An isoleucine sits at the end of a helix, with charged glutamates and arginines close by. It marks the site that this antibody Fv is designed to cover on a helix-turn-helix domain protein from Parafrankia.

Target: MTQLRKARRLTLVQLSERLTEIGRPILPTGLSKIEHGERGLSVDDLVALAAALDVSPEQLIDPAPITLTVETVIQ

Starting design: VH: QVQLVQSGAEVKKPGSSVKVSCKVSGGSFRYHLLNWVRQAPGQGLEWMGRIFPAFDHKNYAQKFQGRVTITADESTSTAYMELSSLRSEDTAVYYCARTNLPHRFNIWGQGTMVTVSS VL: DIQMTQSPSSLSASVGDRVTITCQASQDVSNRLNWYQHKPGKAPNLLISDASNLETGVPSRFSGSGSGTHFTFTISSLQPEDIATYYCQHAKSGTPPTFGQGTKLEIK

Predicted complex (target, then binder):
Amino acid sequence: MTQLRKARRLTLVQLSERLTEIGRPILPTGLSKIEHGERGLSVDDLVALAAALDVSPEQLIDPAPITLTVETVIQ
Amino acid sequence: QVQLVQSGAEVKKPGSSVKVSCKVSGGSFRYHLLNWVRQAPGQGLEWMGRIFPAFDHKNYAQKFQGRVTITADESTSTAYMELSSLRSEDTAVYYCARTNLPHRFNIWGQGTMVTVSS
Amino acid sequence: DIQMTQSPSSLSASVGDRVTITCQASQDVSNRLNWYQHKPGKAPNLLISDASNLETGVPSRFSGSGSGTHFTFTISSLQPEDIATYYCQHAKSGTPPTFGQGTKLEIK
Repeated sequence: MTQLRKARRLTLVQLSERLTEIGRPILPTGLSKIEHGERGLSVDDLVALAAALDVSPEQLIDPAPITLTVETVIQ
Repeated sequence: QVQLVQSGAEVKKPGSSVKVSCKVSGGSFRYHLLNWVRQAPGQGLEWMGRIFPAFDHKNYAQKFQGRVTITADESTSTAYMELSSLRSEDTAVYYCARTNLPHRFNIWGQGTMVTVSS
Repeated sequence: DIQMTQSPSSLSASVGDRVTITCQASQDVSNRLNWYQHKPGKAPNLLISDASNLETGVPSRFSGSGSGTHFTFTISSLQPEDIATYYCQHAKSGTPPTFGQGTKLEIK
């Protein structure tokens, strides 16, 4: 998540705004907790984040080895 | 390559309804915002509303609230816009458009001409 | 809702001219302003996003600038294929997107 957000040059506020327009709002503080591993992701959060970052859910899960990425996202 | 293909031109009488379709091919349907924008002859572009199919999340422009219904059918990868109580000023080309980012319309359908006349 | 007002409503210029179109928003939209080109019989074409970001494949003669409530769109050297109507559109979150009334550009 963090690498994709920064590659898109998005602040946490900007990412939060995109999520609200998709119908799955997450406050910037909630996004910070997700990036630091302090908050888990639901399947709906994953779908919304993938849409907001303009990637498929599969790309968000697996920017690296599939098994590791899936375990990180599912929590 | 993503394509948005719309239904054909329609001629309607005042007071009736029209339902325009927008089929998405070559990419994911349920994970992208689908928007409807129209242009009346000699007028500018006007946003009508949108849907995010995965969450069935809909927003409508206040001007069309109560007259517009936007739906999605995931089994056919097709979105629909229905406008009721048609008037002559509803004569326009209706576009569907997909965004990769909110409110940034980078992929458009070919447009559907709807003519409302007696 | 946020109203978008373009100036001028129509414009006539020669090939090679520098063309400038302005857009005013009724409320602060920060940098959330897009520019579209619309030719008759075609769908609108996104040229510039977030005030100044040139979309992929768009010629470098097109540019945009501004923030807040005042924005400009410039064609540095007008080409014959640039005949179109140009629209600004705000993308501020939490409000419906709206378009300016358009600027019709013609060649002398």

Nothing here is measured in a lab: the structures are predicted, and each effect is judged from the computed interface. H: and L: mark the antibody's heavy and light chains, each numbered sequentially, while target residues have no prefix. Every candidate is made from, and compared with, the best design so far, called the template.

## Candidate 1: H:L101Y

H:L101, in CDR-H3, rests against R18. With tyrosine there, the candidate is predicted to bind as well as the template. The ring also lies against R18, which may explain the tie, although H:R50 stops packing against E21.

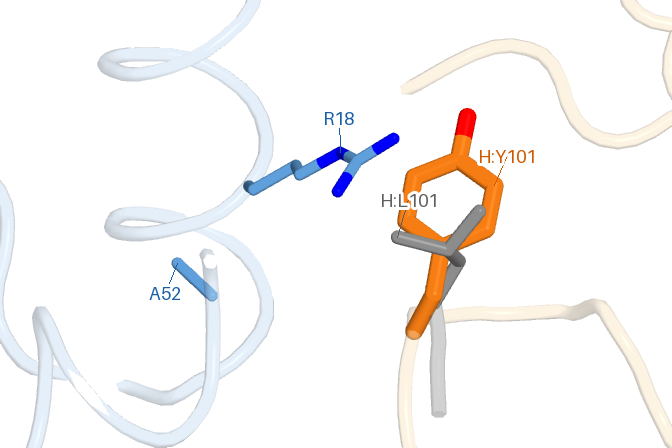
H:L101Y beside R18 and A52, with the old side chain gray, the new one orange and target residues blue. These views use one predicted model apiece and draw its polar contacts as dashes; the text goes by what most predictions agree on, which may be fewer bonds.

## Candidate 2: H:F55I

H:F55, in CDR-H2, nestles among I22, R24, D44, V47 and A48. Relative to the template, isoleucine weakens the predicted association. No reliable binding arrangement emerges, but a smaller, branched side chain probably cannot cover this patch as the flat ring does.

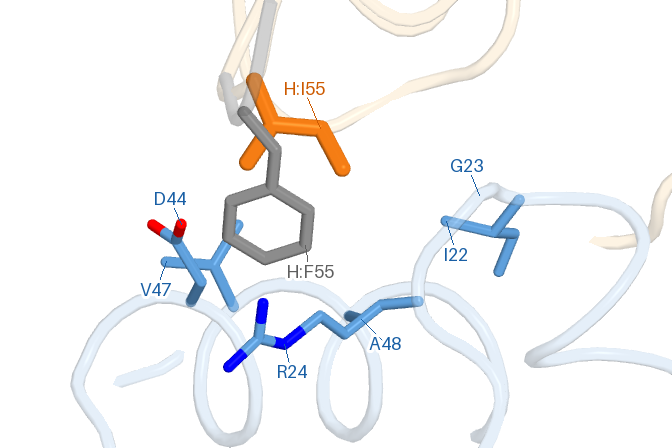
H:F55I among I22, R24, D44, V47 and A48.

## Candidate 3: L:S93R

L:S93, in CDR-L3, touches E17. If arginine is tested here, it is expected to come out behind the template. The complex is too uncertain to read contacts from. Pairing with E17 looks attractive, but the added bulk or the nearby positive R18 may work against it.

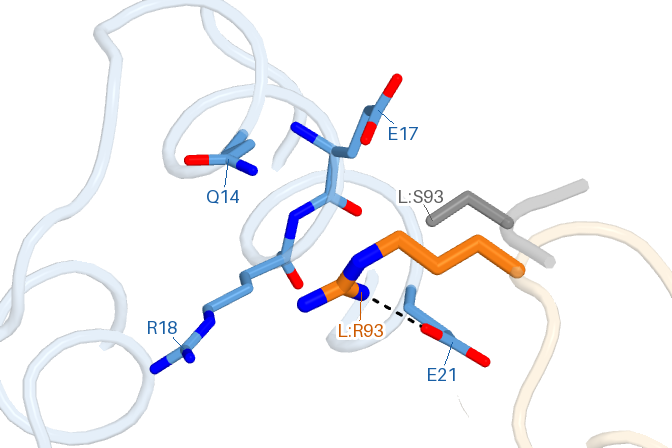
L:S93R near Q14, E17, R18 and E21.

## Candidate 4: H:N100H

H:N100, in CDR-H3, hydrogen-bonds to D54. The computed effect of histidine is neutral for binding. It keeps both the bond and the packing against D54, as another hydrogen-bond donor can.

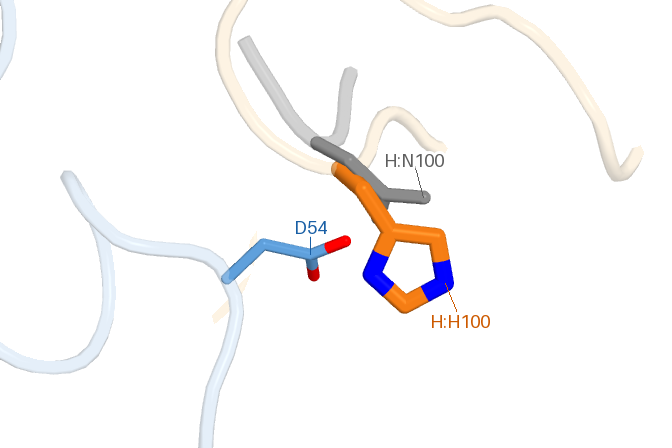
H:N100H next to D54.

## Candidate 5: L:R32Q

L:R32, in CDR-L1, has no consistent contact with the target. The glutamine candidate is modelled as equivalent to the template. It only grazes Q14, probably too lightly to matter.

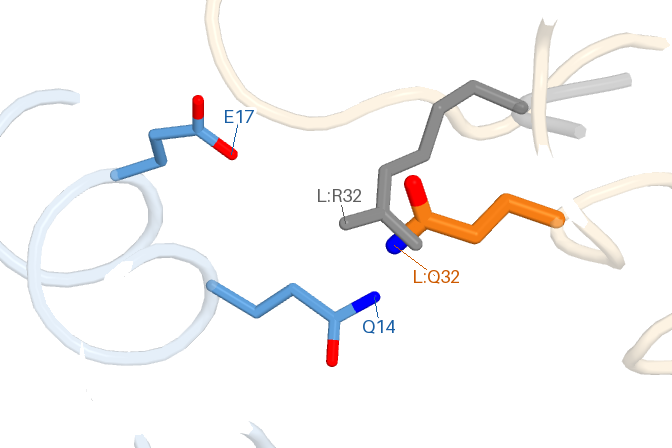
L:R32Q near Q14 and E17.

## Candidate 6: H:L101T

Threonine replaces the leucine that leans on R18. This leaves the predicted association unaltered. The shorter side chain makes no lasting contact, suggesting that touching R18 from here contributes little in this template.

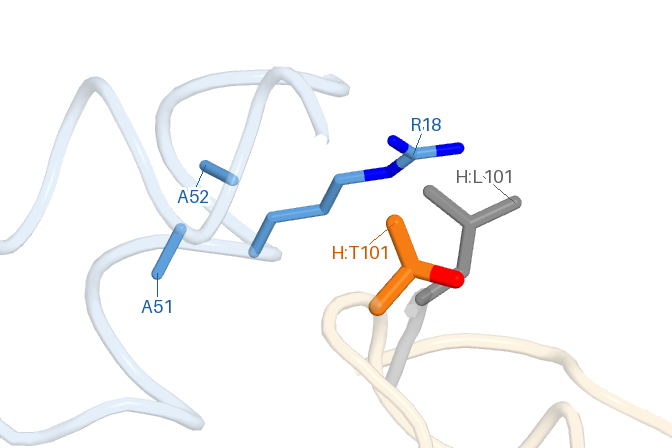
H:L101T with R18, A51 and A52.

## Candidate 7: H:Y31I

H:Y31, in CDR-H1, lies against V47 and P57. Isoleucine is expected to come out level with the template. It holds V47 but loses P57, while H:P102 slips off R18. Both lost contacts seem dispensable.

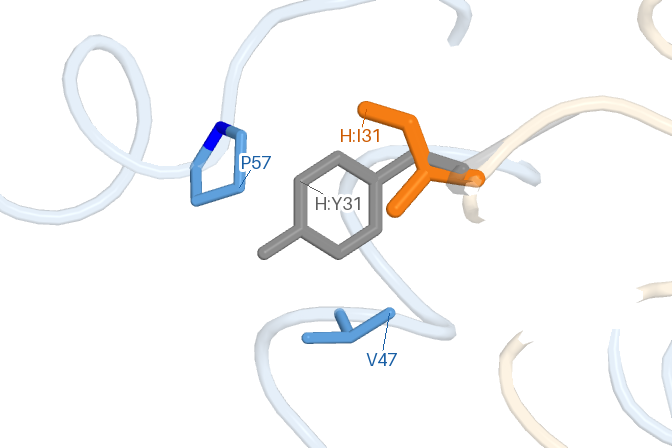
H:Y31I beside V47 and P57.

## Candidate 8: H:N100V

Valine takes the place of the asparagine bonded to D54. The predicted effect on binding is neutral. The D54 contact disappears, as does the packing of H:R50 against E21 and H:P102 against R18. The hydrogen bond therefore appears optional.

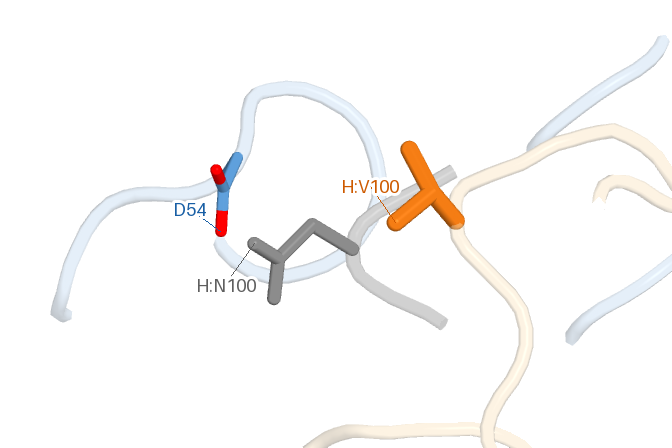
H:N100V next to D54.

## Candidate 9: H:N100D + H:L101T + H:H103N + L:E55Q

The original CDR-H3 residues touch D54, R18 and E21, respectively, while L:E55 in CDR-L2 has no regular target partner. The combination is predicted to be a poorer binder, and it cannot be placed on the target with confidence. Aspartate may repel D54, or the loss of H:H103 may hurt, but no single mutation can be blamed.

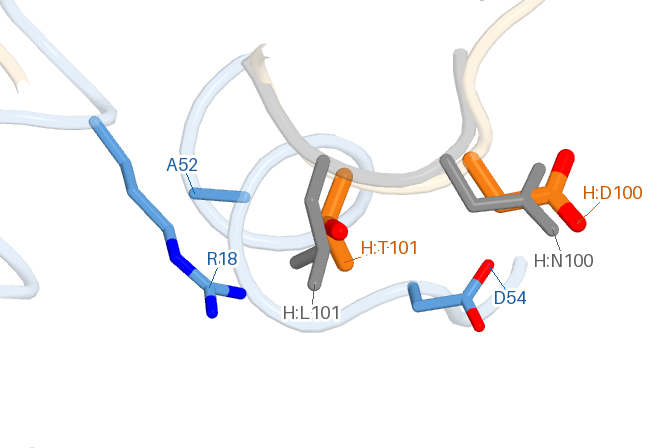
H:N100D + H:L101T near R18, A52 and D54.

## Candidate 10: H:P102A

H:P102, in CDR-H3, sits against R18 and E21. Alanine strengthens the modelled association, and this candidate becomes the template.

Alanine itself only brushes R18, but H:L101 now reaches A52. H:R50 gives up its packing against E21, and L:S93 eases off E17. Removing proline's rigid ring may let the loop settle more comfortably onto the nonpolar surface.

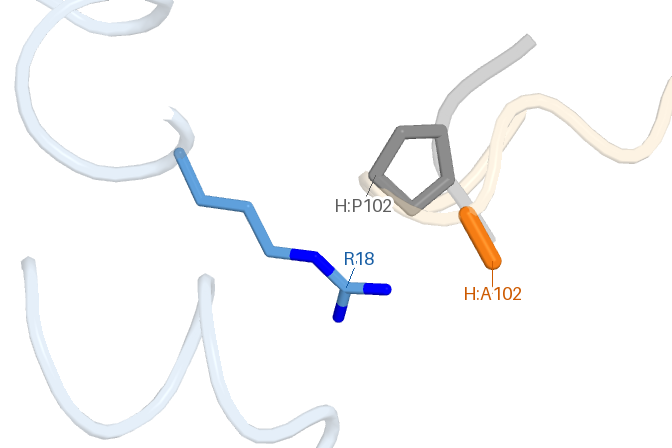
H:P102A beside R18, with the old binder laid onto the new pose.

## Candidate 11: H:R50H

In the template, H:R50 of CDR-H2 forms a salt bridge with E21. If tested, the histidine candidate is expected to come out ahead, so the mutation is carried forward.

Histidine packs against E21 without the salt bridge. H:N59 gains a hydrogen bond to the E21 backbone, while the L:G94 backbone loses its bond to that residue. A compact side chain plausibly allows a fit worth more than the charge pair.

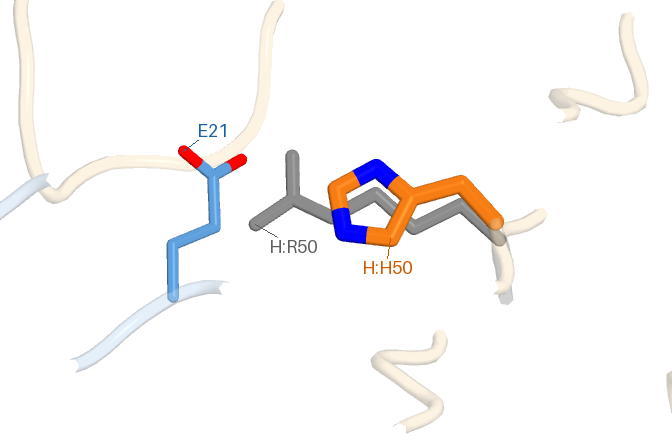
H:R50H next to E21.

## Candidate 12: L:R32F

L:R32 now lies near R18, another positive charge. Switching to phenylalanine has a neutral computed effect. The ring meets Q14, and L:S93 gains a hydrogen bond to E17. The contacts do not explain why this brings no advantage, and the template stays.

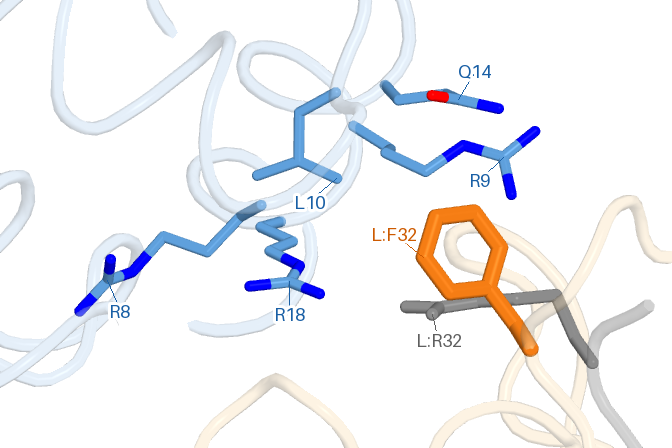
L:R32F near L10, Q14 and R18.

## Candidate 13: H:S28Y + H:L101W + H:H103Y + L:S93Y

H:S28 in CDR-H1 makes no stable contact, H:L101 touches R18, I22 and A52, H:H103 hydrogen-bonds to E21, and L:S93 skims Q14, E17 and R18. The candidate is predicted to be a severely compromised binder, with no dependable pose. So much aromatic bulk may crowd the interface, though the individual effects cannot be separated.

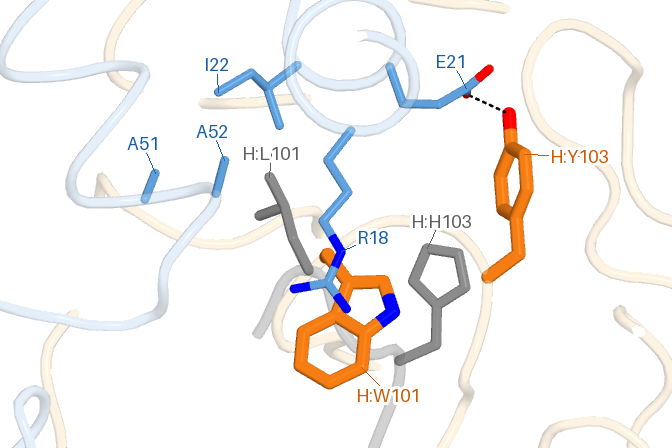
H:L101W + H:H103Y among R18, E21, I22, A51 and A52.

## Candidate 14: H:T99S + H:L101V + L:R32F + L:T95G

H:L101 still touches R18, I22 and A52, and L:R32 remains near R18. Neither threonine, each in its chain's CDR3, engages the target consistently. Together, the mutations strengthen the predicted association, and all enter the template.

H:V101 keeps the leucine's partners and adds A51, while L:F32 settles against L10. L:N31 now touches R9, and L:S93 hydrogen-bonds to E17. H:S99 and L:G95 gain no contacts but may adjust their loops. Better nonpolar packing is a plausible cause, though the credit belongs to the group, and L:R32F alone is neutral.

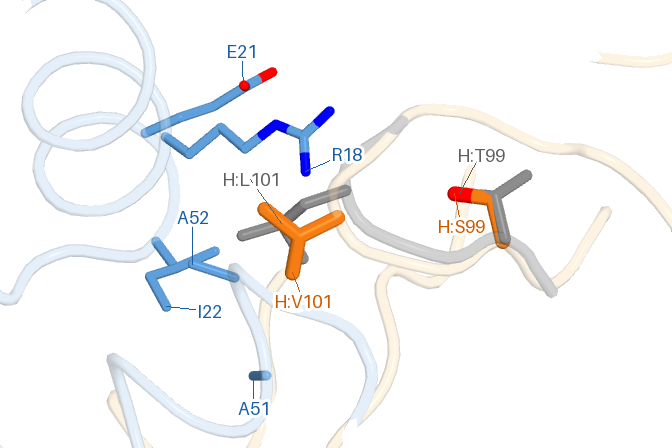
H:T99S + H:L101V with R18, I22, A51 and A52.

## Candidate 15: H:H50R + H:N100D + L:F32Y + L:S93P

H:H50 rests on E21 and L:F32 on L10, while H:N100 and L:S93 hydrogen-bond to D54 and E17, respectively. The computed effect of replacing them is strongly unfavorable.

Salt bridges form from H:R50 to E21 and from H:R104 to D54. L:Y32 bonds to the R9 backbone, the L:G94 backbone bonds to E21, and L:P93 touches Q14 and R18. However, H:D100 puts a negative charge beside D54, the hydrogen bonds of L:S93 and H:N59 vanish, and L:N31 leaves R9. These costs presumably outweigh the new contacts.

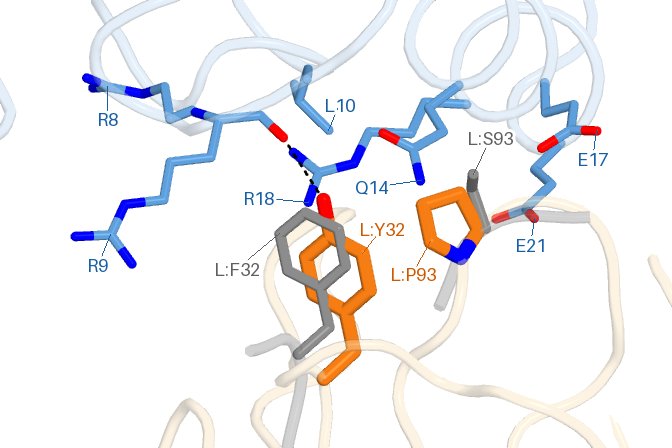
L:F32Y + L:S93P near R9, L10, Q14, E17 and R18.

## Candidate 16: H:F55K

Lysine replaces the ring lodged among I22, R24, D44, V47 and A48. This candidate is expected to finish far behind the template. Lysine forms a salt bridge with D44 and still touches I22, but abandons R24, V47 and A48. A charge pair apparently cannot replace the ring's broad packing.

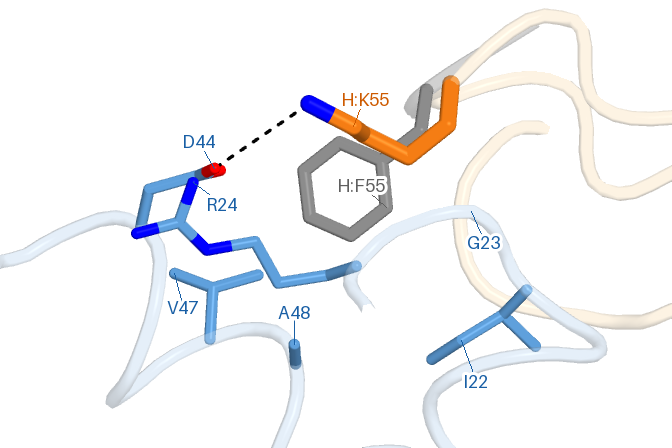
H:F55K among I22, R24, D44, V47 and A48.

## What this target wants

The best design is candidate 14, carrying H:R50H + H:T99S + H:L101V + H:P102A + L:R32F + L:T95G. It is predicted to bind far better than the starting design, with moderate confidence in the modelled interface.

Final design: VH: QVQLVQSGAEVKKPGSSVKVSCKVSGGSFRYHLLNWVRQAPGQGLEWMGHIFPAFDHKNYAQKFQGRVTITADESTSTAYMELSSLRSEDTAVYYCARSNVAHRFNIWGQGTMVTVSS VL: DIQMTQSPSSLSASVGDRVTITCQASQDVSNFLNWYQHKPGKAPNLLISDASNLETGVPSRFSGSGSGTHFTFTISSLQPEDIATYYCQHAKSGGPPTFGQGTKLEIK

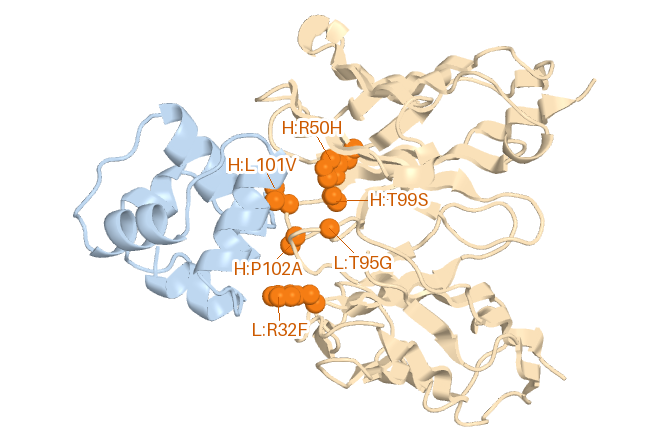
The final complex, with the target pale blue, the binder pale orange and side chains that differ from the start as orange spheres.

The predictions favor nonpolar cover for I22, V47, A48, A51 and A52. Phenylalanine at H:55 is the clearest preference, since both isoleucine and lysine fall short. H:F52, H:Y31 and H:V101 complete that cover. H:31 also accepts isoleucine, and H:101 tolerates varied side chains in the starting design.

Around R18 and E21, the predictions favor alanine over proline at H:102 and histidine over arginine at H:50. Polar side chains supply hydrogen bonds along this helix: H:H103 to E21, H:N59 and H:H57 to the backbones of E21 and T20, and L:S93 to E17. Phenylalanine at L:32 reaches L10, but shows a benefit only as part of a group.

The predictions argue against arginine at L:93 and against adding several large aromatics at once. An uncharged residue at H:100, facing D54, looks safest, although aspartate appears there only alongside other mutations. Across this site, the modelled interface seems to reward a good fit more than an extra salt bridge.